Fitting a nanobody to the helices of FliE

How does a binder grip a helical surface where greasy side chains lie among charged ones? It has to cover the hydrophobic patches without stranding polar groups away from water. The target here is FliE, a bacterial flagellar hook-basal body protein, and the binder is a nanobody. All structures and binding effects below are model predictions, not experimental findings.

Target sequence: MEKPAVGNKVSEGMPKSFSAFLQDALNHVNDLHKQADAAAAELAAGKAIDLHQVVIASEKAGIATQLTLQVRNKVMEAYQEIMRMQV

Starting nanobody: DVQLQESGGGSVQAGGSLTLSCTASGLFVSLLIIGWYRQAPGKERELIATIAGPSLTKYKDSVQGRFIITRDNTGDNTKSTVTLQMNRLKPEDTAVYYCNTRNLLTDERTWGQGTRVTVSS

Folding the sequences together gives this model.
Amino acid sequence: MEKPAVGNKVSEGMPKSFSAFLQDALNHVNDLHKQADAAAAELAAGKAIDLHQVVIASEKAGIATQLTLQVRNKVMEAYQEIMRMQV
Amino acid sequence: DVQLQESGGGSVQAGGSLTLSCTASGLFVSLLIIGWYRQAPGKERELIATIAGPSLTKYKDSVQGRFIITRDNTGDNTKSTVTLQMNRLKPEDTAVYYCNTRNLLTDERTWGQGTRVTVSS
């Protein structure tokens, strides 16, 4: 939040490393959705698959939904934590 | 759960180089924050390098400029290999090096078995 007393703004451009982190997380979410869709398609086609594989696909879809809702916040939190590490 | 495999390490003369590798396997390897820790004899374990996503890195001052952490994901994001390139090694870098992962969603941490690095004068 910008304070009204300052005429100059520091550029808020995101570092490339942060943007890459966010994009990688979003790509992973997309991959999880693809895997869930593929498992559903195999089941619908009547292929014999292990019950564990169905459960795993359902878990991946649920987690992908959670990530879709939270990914930006989780990436931002991790970024802030890494930047303030005393290493 | 995340499975870790570490490799690399060994003995080198001061000024030499070594490469450590840590491969994490799991459902969400892209969202693992991966770091290298080390523990010298008689000292506490310390964080020396961390990477989040493909290129978000942070280094301890004592290794900045000498150590390079990089990451490569494979297997449709089920495997992540993190490499620590250690250059211009000093006797003070002698320690057991541990890979650690933190799951971004659950905050669970997993530790590797440790890899010995010895730097002779």

Numbering is sequential along each chain rather than by an antibody scheme. Every mutation is in the binder, and each step is compared with the current lead, initially the starting design.

1. Q: Val29 in CDR1 makes no steady target contact, while Leu56 in CDR2 rests against target Ser17, Phe21, Tyr79 and Ile82. Would V29P with L56S disrupt binding? A: Yes, binding is predicted to weaken, and the lead stays. No reliable bound pose emerges. Serine probably leaves the hydrophobic patch uncovered, though proline could also distort CDR1.

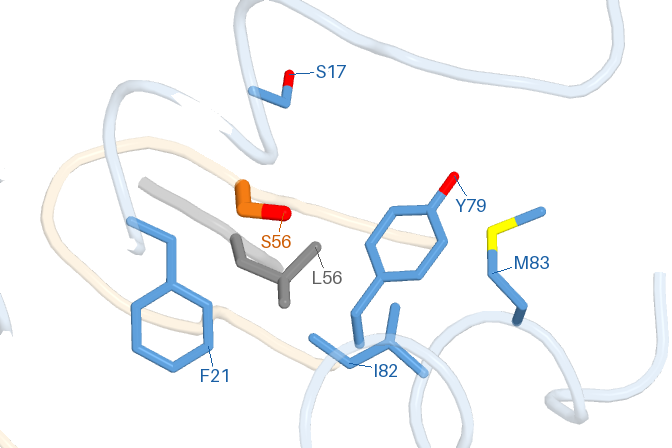
L56S near target Ser17, Phe21, Tyr79, Ile82 and Met83, with the old side chain gray, the new one orange and target residues blue. Throughout, dashed lines are the polar contacts of just the one model drawn; the description keeps to bonds found in a majority of the models.

2. Q: Ser30 in CDR1 hydrogen-bonds to target Asp24 and touches His28. Would S30Y hurt how the binder sticks? A: No, it should help greatly, and this becomes the current lead. Tyr30 lies against target Phe21, Asp24, Ala25 and His28, keeps the Asp24 hydrogen bond and adds one to the Ala25 backbone. The ring likely supplies packing that serine cannot, without giving up a hydroxyl.

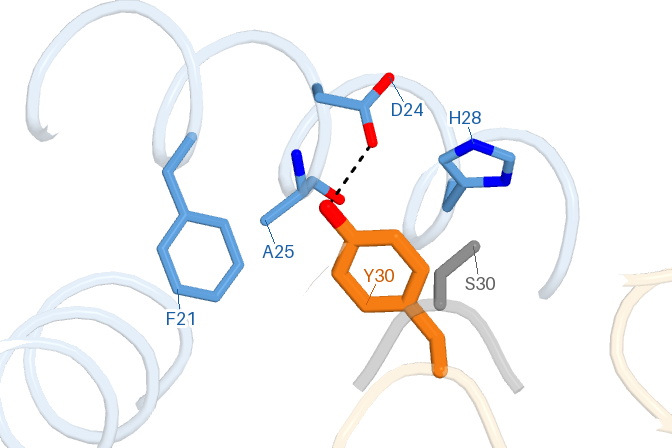
S30Y beside target Phe21, Asp24, Ala25 and His28.

3. Q: Leu105 in CDR3 contacts target Leu67. Is the effect of L105R on affinity positive, negative or null? A: Null, by prediction, so it is set aside. Arg105 reaches target Ile63 and Gln66 as well as Leu67. Its hydrocarbon stem may stand in for leucine, but the wider reach brings no evident gain.

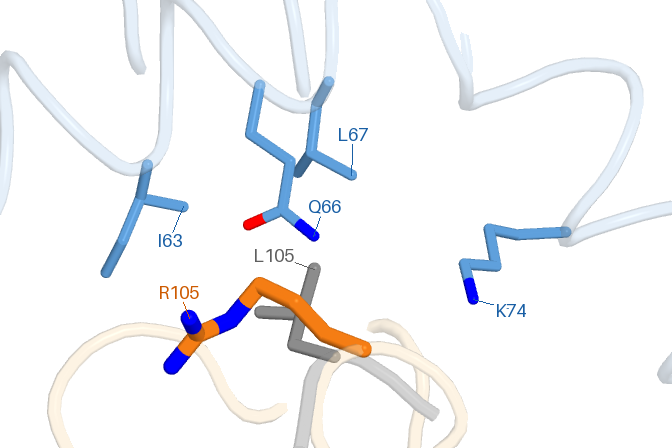
L105R with target Ile63, Gln66, Leu67 and Lys74.

4. Q: Thr57 in CDR2 only grazes target Ile82. Would T57R count as an affinity-maturing change? A: No, predicted affinity stays flat, and the lead is unchanged. Arg57 also just brushes Ile82, so this position probably lies too far out to matter much.

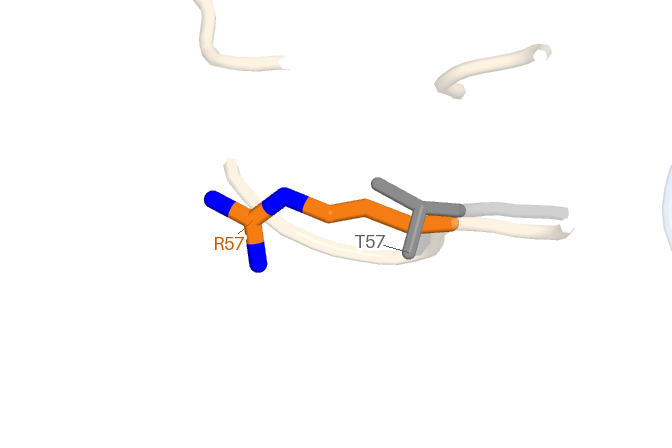
T57R, with no target residue close enough to be drawn.

5. Q: Leu31 in CDR1 touches target Leu67 and Lys74, and Leu105 touches Leu67. Were the binder to carry L31F and L105R, how would it fare? A: Likely better than the current lead, and both are carried forward. Phe31 adds target Ala25 and Val75 to its contacts, while Arg105 again spans Ile63, Gln66 and Leu67. Since L105R alone is neutral, the gain probably comes from the ring filling hydrophobic space between the target's helices.

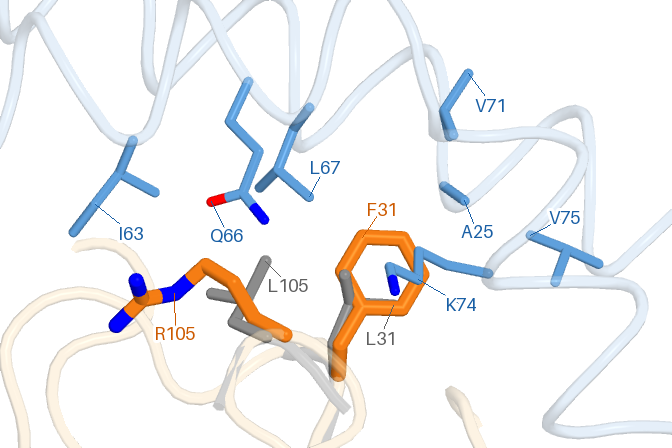
L31F and L105R among target Ala25, Ile63, Gln66, Leu67, Val71, Lys74 and Val75.

6. Q: Pro54 in CDR2 meets target Phe21 and Asp24. Leu104 in CDR3 lies on target Glu77 and Ala78, with a backbone hydrogen bond to Lys74. Would P54V with L104Q disrupt binding? A: Yes, severely, the model predicts, and neither is kept. The complex has no dependable pose. Losing proline may loosen CDR2, or glutamine may cover Ala78 poorly; the two effects cannot be separated.

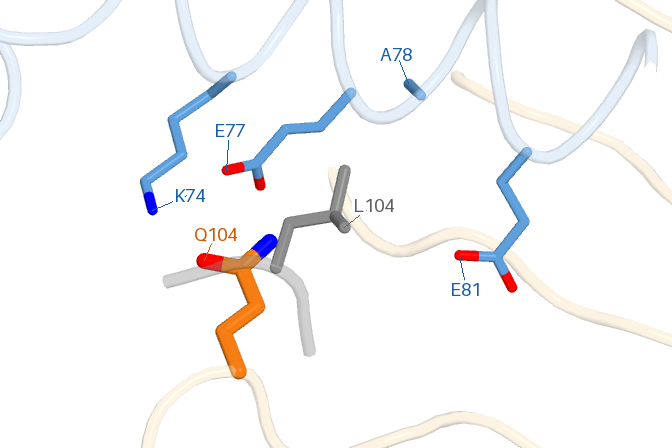
L104Q laid onto the earlier design's pose, near target Lys74, Glu77, Ala78 and Glu81.

7. Q: Phe31 sits among target Ala25, Leu67, Lys74 and Val75. Would F31Y hurt the binder's hold? A: Yes, it is predicted to hurt badly, so Phe31 stays. The model cannot place this variant with confidence. The only addition is a hydroxyl, which plausibly crowds this largely nonpolar pocket or is buried without a partner.

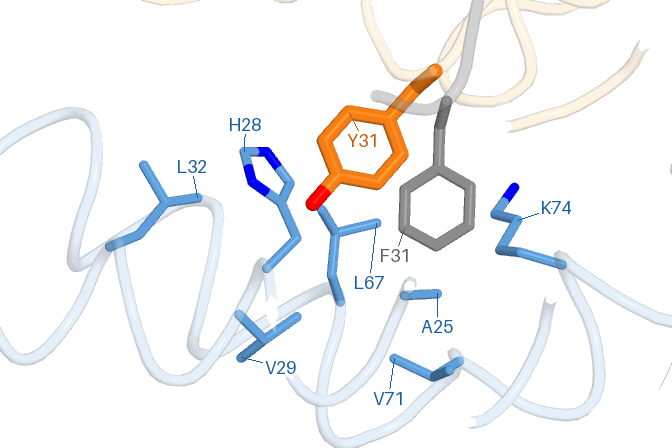
F31Y amid target Ala25, His28, Val29, Leu32, Leu67, Val71 and Lys74.

8. Q: Phe28 in CDR1 contacts target His28, Leu32, Ile63 and Leu67. Lys58 in CDR2 touches target Ile82 and Met85 and hydrogen-bonds to the Met83 and Met85 backbones. Is the effect of F28Y with K58R positive, negative or null? A: Negative in the model, and both are dropped. Tyr28 gains hydrogen bonds to target Asp31 and the His28 backbone but leaves Ile63 and Leu67. Arg58 rests on target Ile82, Met83 and Met85 without lysine's hydrogen bonds. Either loss could outweigh the new bonds.

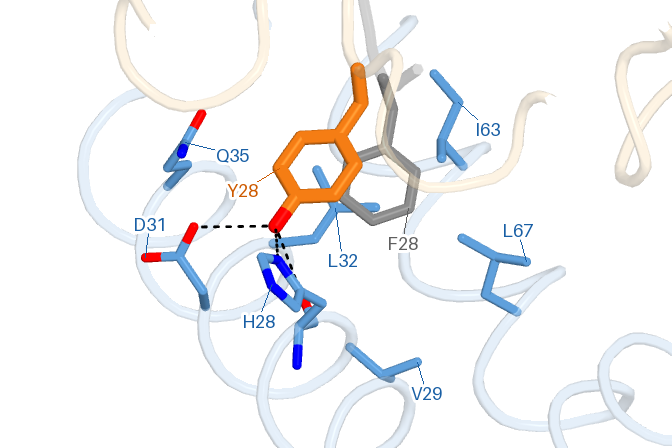
F28Y near target His28, Val29, Asp31, Leu32, Gln35, Ile63 and Leu67.

9. Q: In CDR2, Thr50 touches target Ile82 and Met85, and Ile51 scarcely reaches Ile82. Would T50N with I51V mature affinity? A: No, computed affinity is about level, so the lead stands. Asn50 keeps Ile82 but loses Met85, and Val51 remains marginal. The lost contact seems to be worth little.

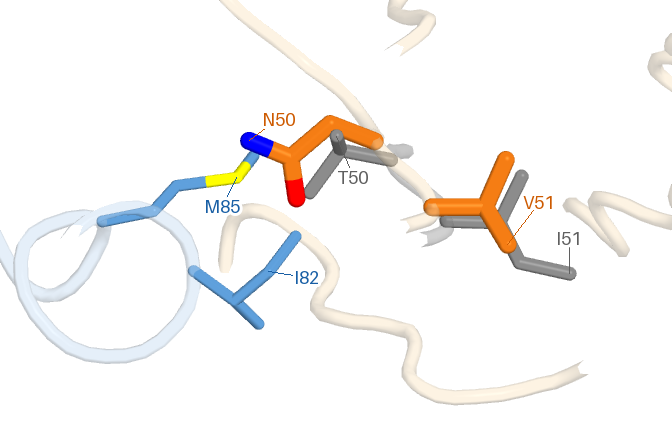
T50N and I51V beside target Ile82 and Met85.

10. Q: Phe31 contacts target Ala25, Leu67, Lys74 and Val75, while Arg105 runs along Ile63, Gln66 and Leu67. With F31V and R105S, how would the binder fare? A: Likely far worse than the current lead, which is retained. No trustworthy pose is found. Both side chains shrink, probably uncovering the surface around target Leu67, though neither can be blamed alone.

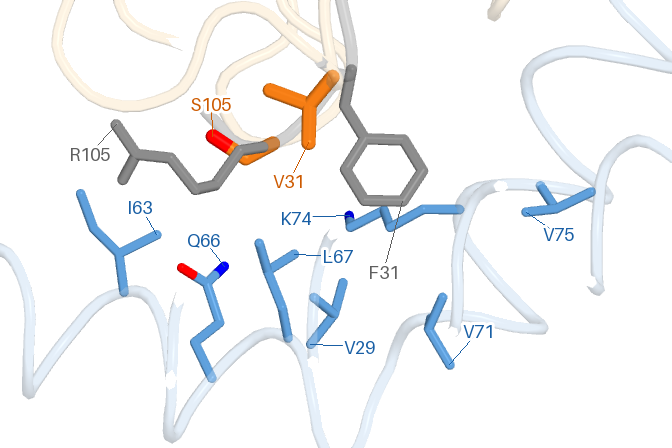
R105S and F31V laid onto the earlier design's pose, with target Val29, Ile63, Gln66, Leu67, Val71, Lys74 and Val75.

11. Q: Tyr30 covers target Phe21, Asp24, Ala25 and His28, and Leu104 lies by Lys74, Glu77 and Ala78. Would Y30K with L104I disrupt binding? A: Yes, predicted binding falls sharply, and both are discarded. The binder's placement becomes uncertain. Lysine could in principle pair with target Asp24, but it lacks the flat ring; isoleucine's branching may also fit poorly.

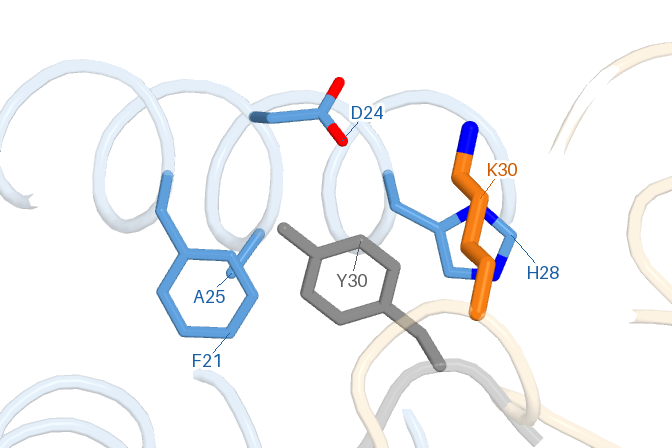
Y30K against target Phe21, Asp24, Ala25 and His28.

12. Q: Tyr30 both packs against the target and hydrogen-bonds to its Asp24 and Ala25. Would Y30Q alone hurt binding? A: Yes, it is expected to hurt a great deal, so Tyr30 remains. Again no convincing pose appears. Glutamine can form hydrogen bonds, which suggests that tyrosine's rigid aromatic shape matters beyond its polarity.

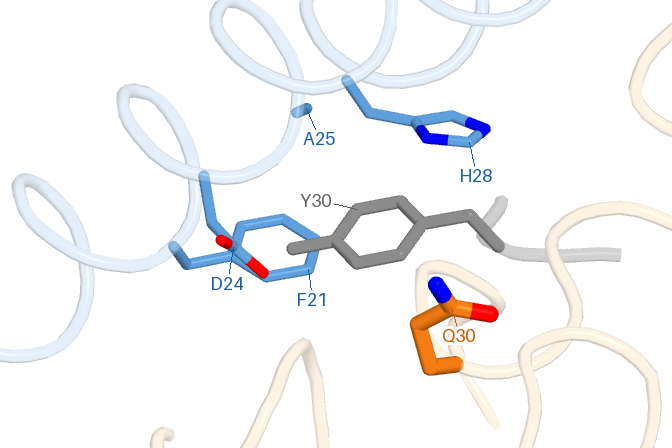
Y30Q next to target Phe21, Asp24, Ala25 and His28.

13. Q: Thr50 contacts target Ile82 and Met85, and Leu56 now touches Phe21, Tyr79 and Ile82. Is the effect of T50N with L56F positive, negative or null? A: Positive, by prediction, and the pair enters the current lead. Asn50 touches only Ile82, while Phe56 adds target Ser17 and Met83 to leucine's contacts. Given step 9, fuller coverage by the ring is the likelier cause, although L56F is not tested alone.

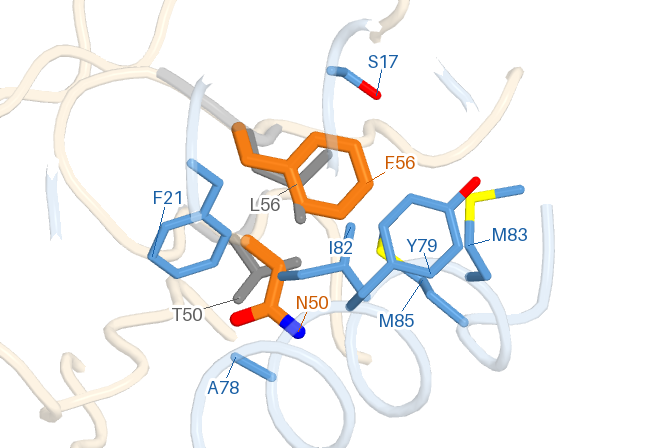
L56F and T50N with target Ser17, Phe21, Ala78, Tyr79, Ile82, Met83 and Met85.

14. Q: Ile34 in CDR1 has no steady target contact, and Phe56 spans target Ser17, Phe21, Tyr79, Ile82 and Met83. Would I34T with F56L be affinity-maturing? A: No, it erodes predicted affinity heavily and is not adopted. Leu56 gives up Ser17 and Met83, and binder Lys58 loses its hydrogen bond to the target's Met85 backbone. Thr34 still makes no steady contact, but may add to the drop by unsettling the nanobody's own packing.

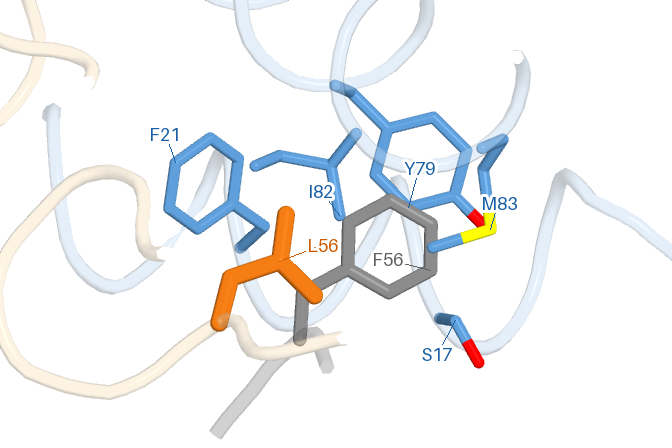
F56L beside target Ser17, Phe21, Tyr79, Ile82 and Met83.

15. Q: Tyr30 lies on the target helix from Phe21 to His28, and Phe56 on the patch around Phe21, Tyr79 and Ile82. Were the binder to carry Y30S and F56L, how would it compare? A: Likely far worse than the current lead, so both rings stay. Ser30 only hydrogen-bonds to target His28, and Leu56 holds only Tyr79 and Ile82. Neither touches Phe21, and binder Lys58 loses both hydrogen bonds to the target backbone. Reduced packing probably loosens neighboring contacts too.

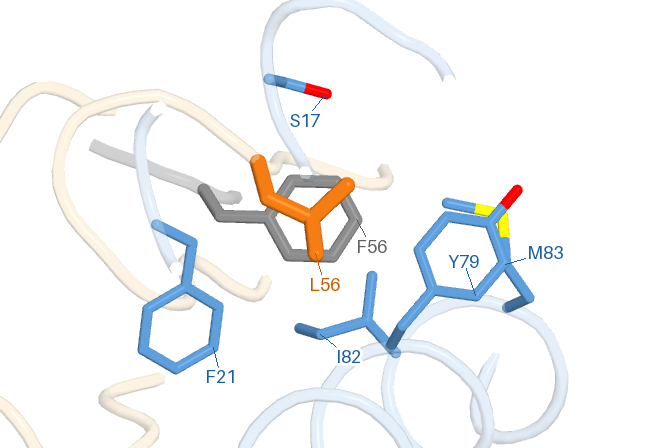
F56L with target Ser17, Phe21, Tyr79, Ile82 and Met83.

16. Q: Tyr30 packs and hydrogen-bonds around target Asp24 and Ala25. Arg102 in CDR3 forms salt bridges with target Glu77 and Glu81, though it lies near the like-charged Arg84. Would Y30R with R102G disrupt binding? A: Yes, a large loss is predicted, and the lead holds. The model settles on no reliable pose. The ring and the salt-bridging side chain go together, so either could be responsible.

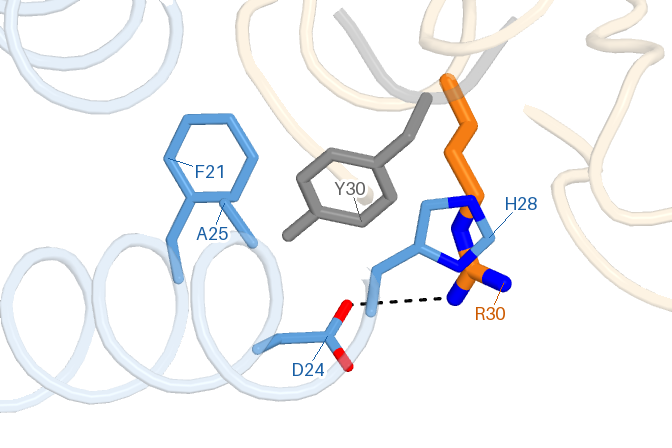
Y30R near target Phe21, Asp24, Ala25 and His28.

The best design overall is the one from step 13, carrying S30Y, L31F, T50N, L56F and L105R. It is predicted to bind far better than the start, with a confidently modelled interface.

Final sequence: DVQLQESGGGSVQAGGSLTLSCTASGLFVYFLIIGWYRQAPGKERELIANIAGPSFTKYKDSVQGRFIITRDNTGDNTKSTVTLQMNRLKPEDTAVYYCNTRNLRTDERTWGQGTRVTVSS

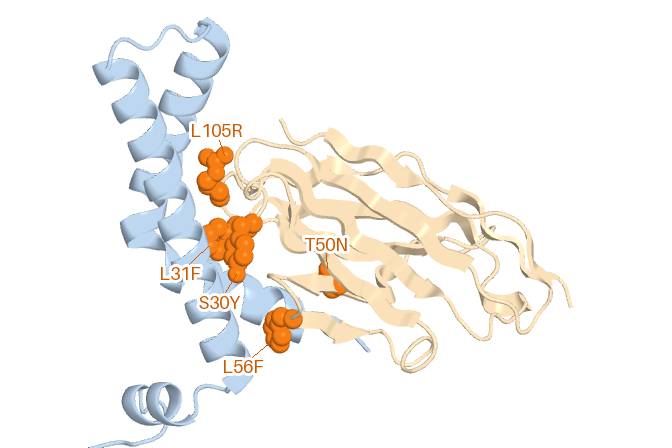
The whole final complex, with the target pale blue, the binder pale orange and side chains that differ from the start as orange spheres.

What does this target want? The predictions favor aromatic side chains at binder positions 30, 31 and 56, each matched to its surroundings. Position 30 favors tyrosine, which packs along the target helix while hydrogen-bonding to Asp24 and the Ala25 backbone. Position 31 favors phenylalanine, with no hydroxyl, in the pocket by target Ala25 and Leu67. Position 56 appears to prefer phenylalanine across target Phe21, Tyr79, Ile82 and Met83.

On evidence from paired mutations only, the predictions also favor keeping binder Phe28 on its hydrophobic patch, Lys58 bonded to the backbone near the target's C-terminus, Arg102 facing target Glu77 and Glu81, and Pro54 and Leu104 in place. Binder positions 50, 51 and 57 look more forgiving, and 105 accepts leucine or arginine. The changes to avoid, as modelled, are small or flexible polar residues in place of the three rings, and new hydrogen bonds bought at the cost of hydrophobic packing.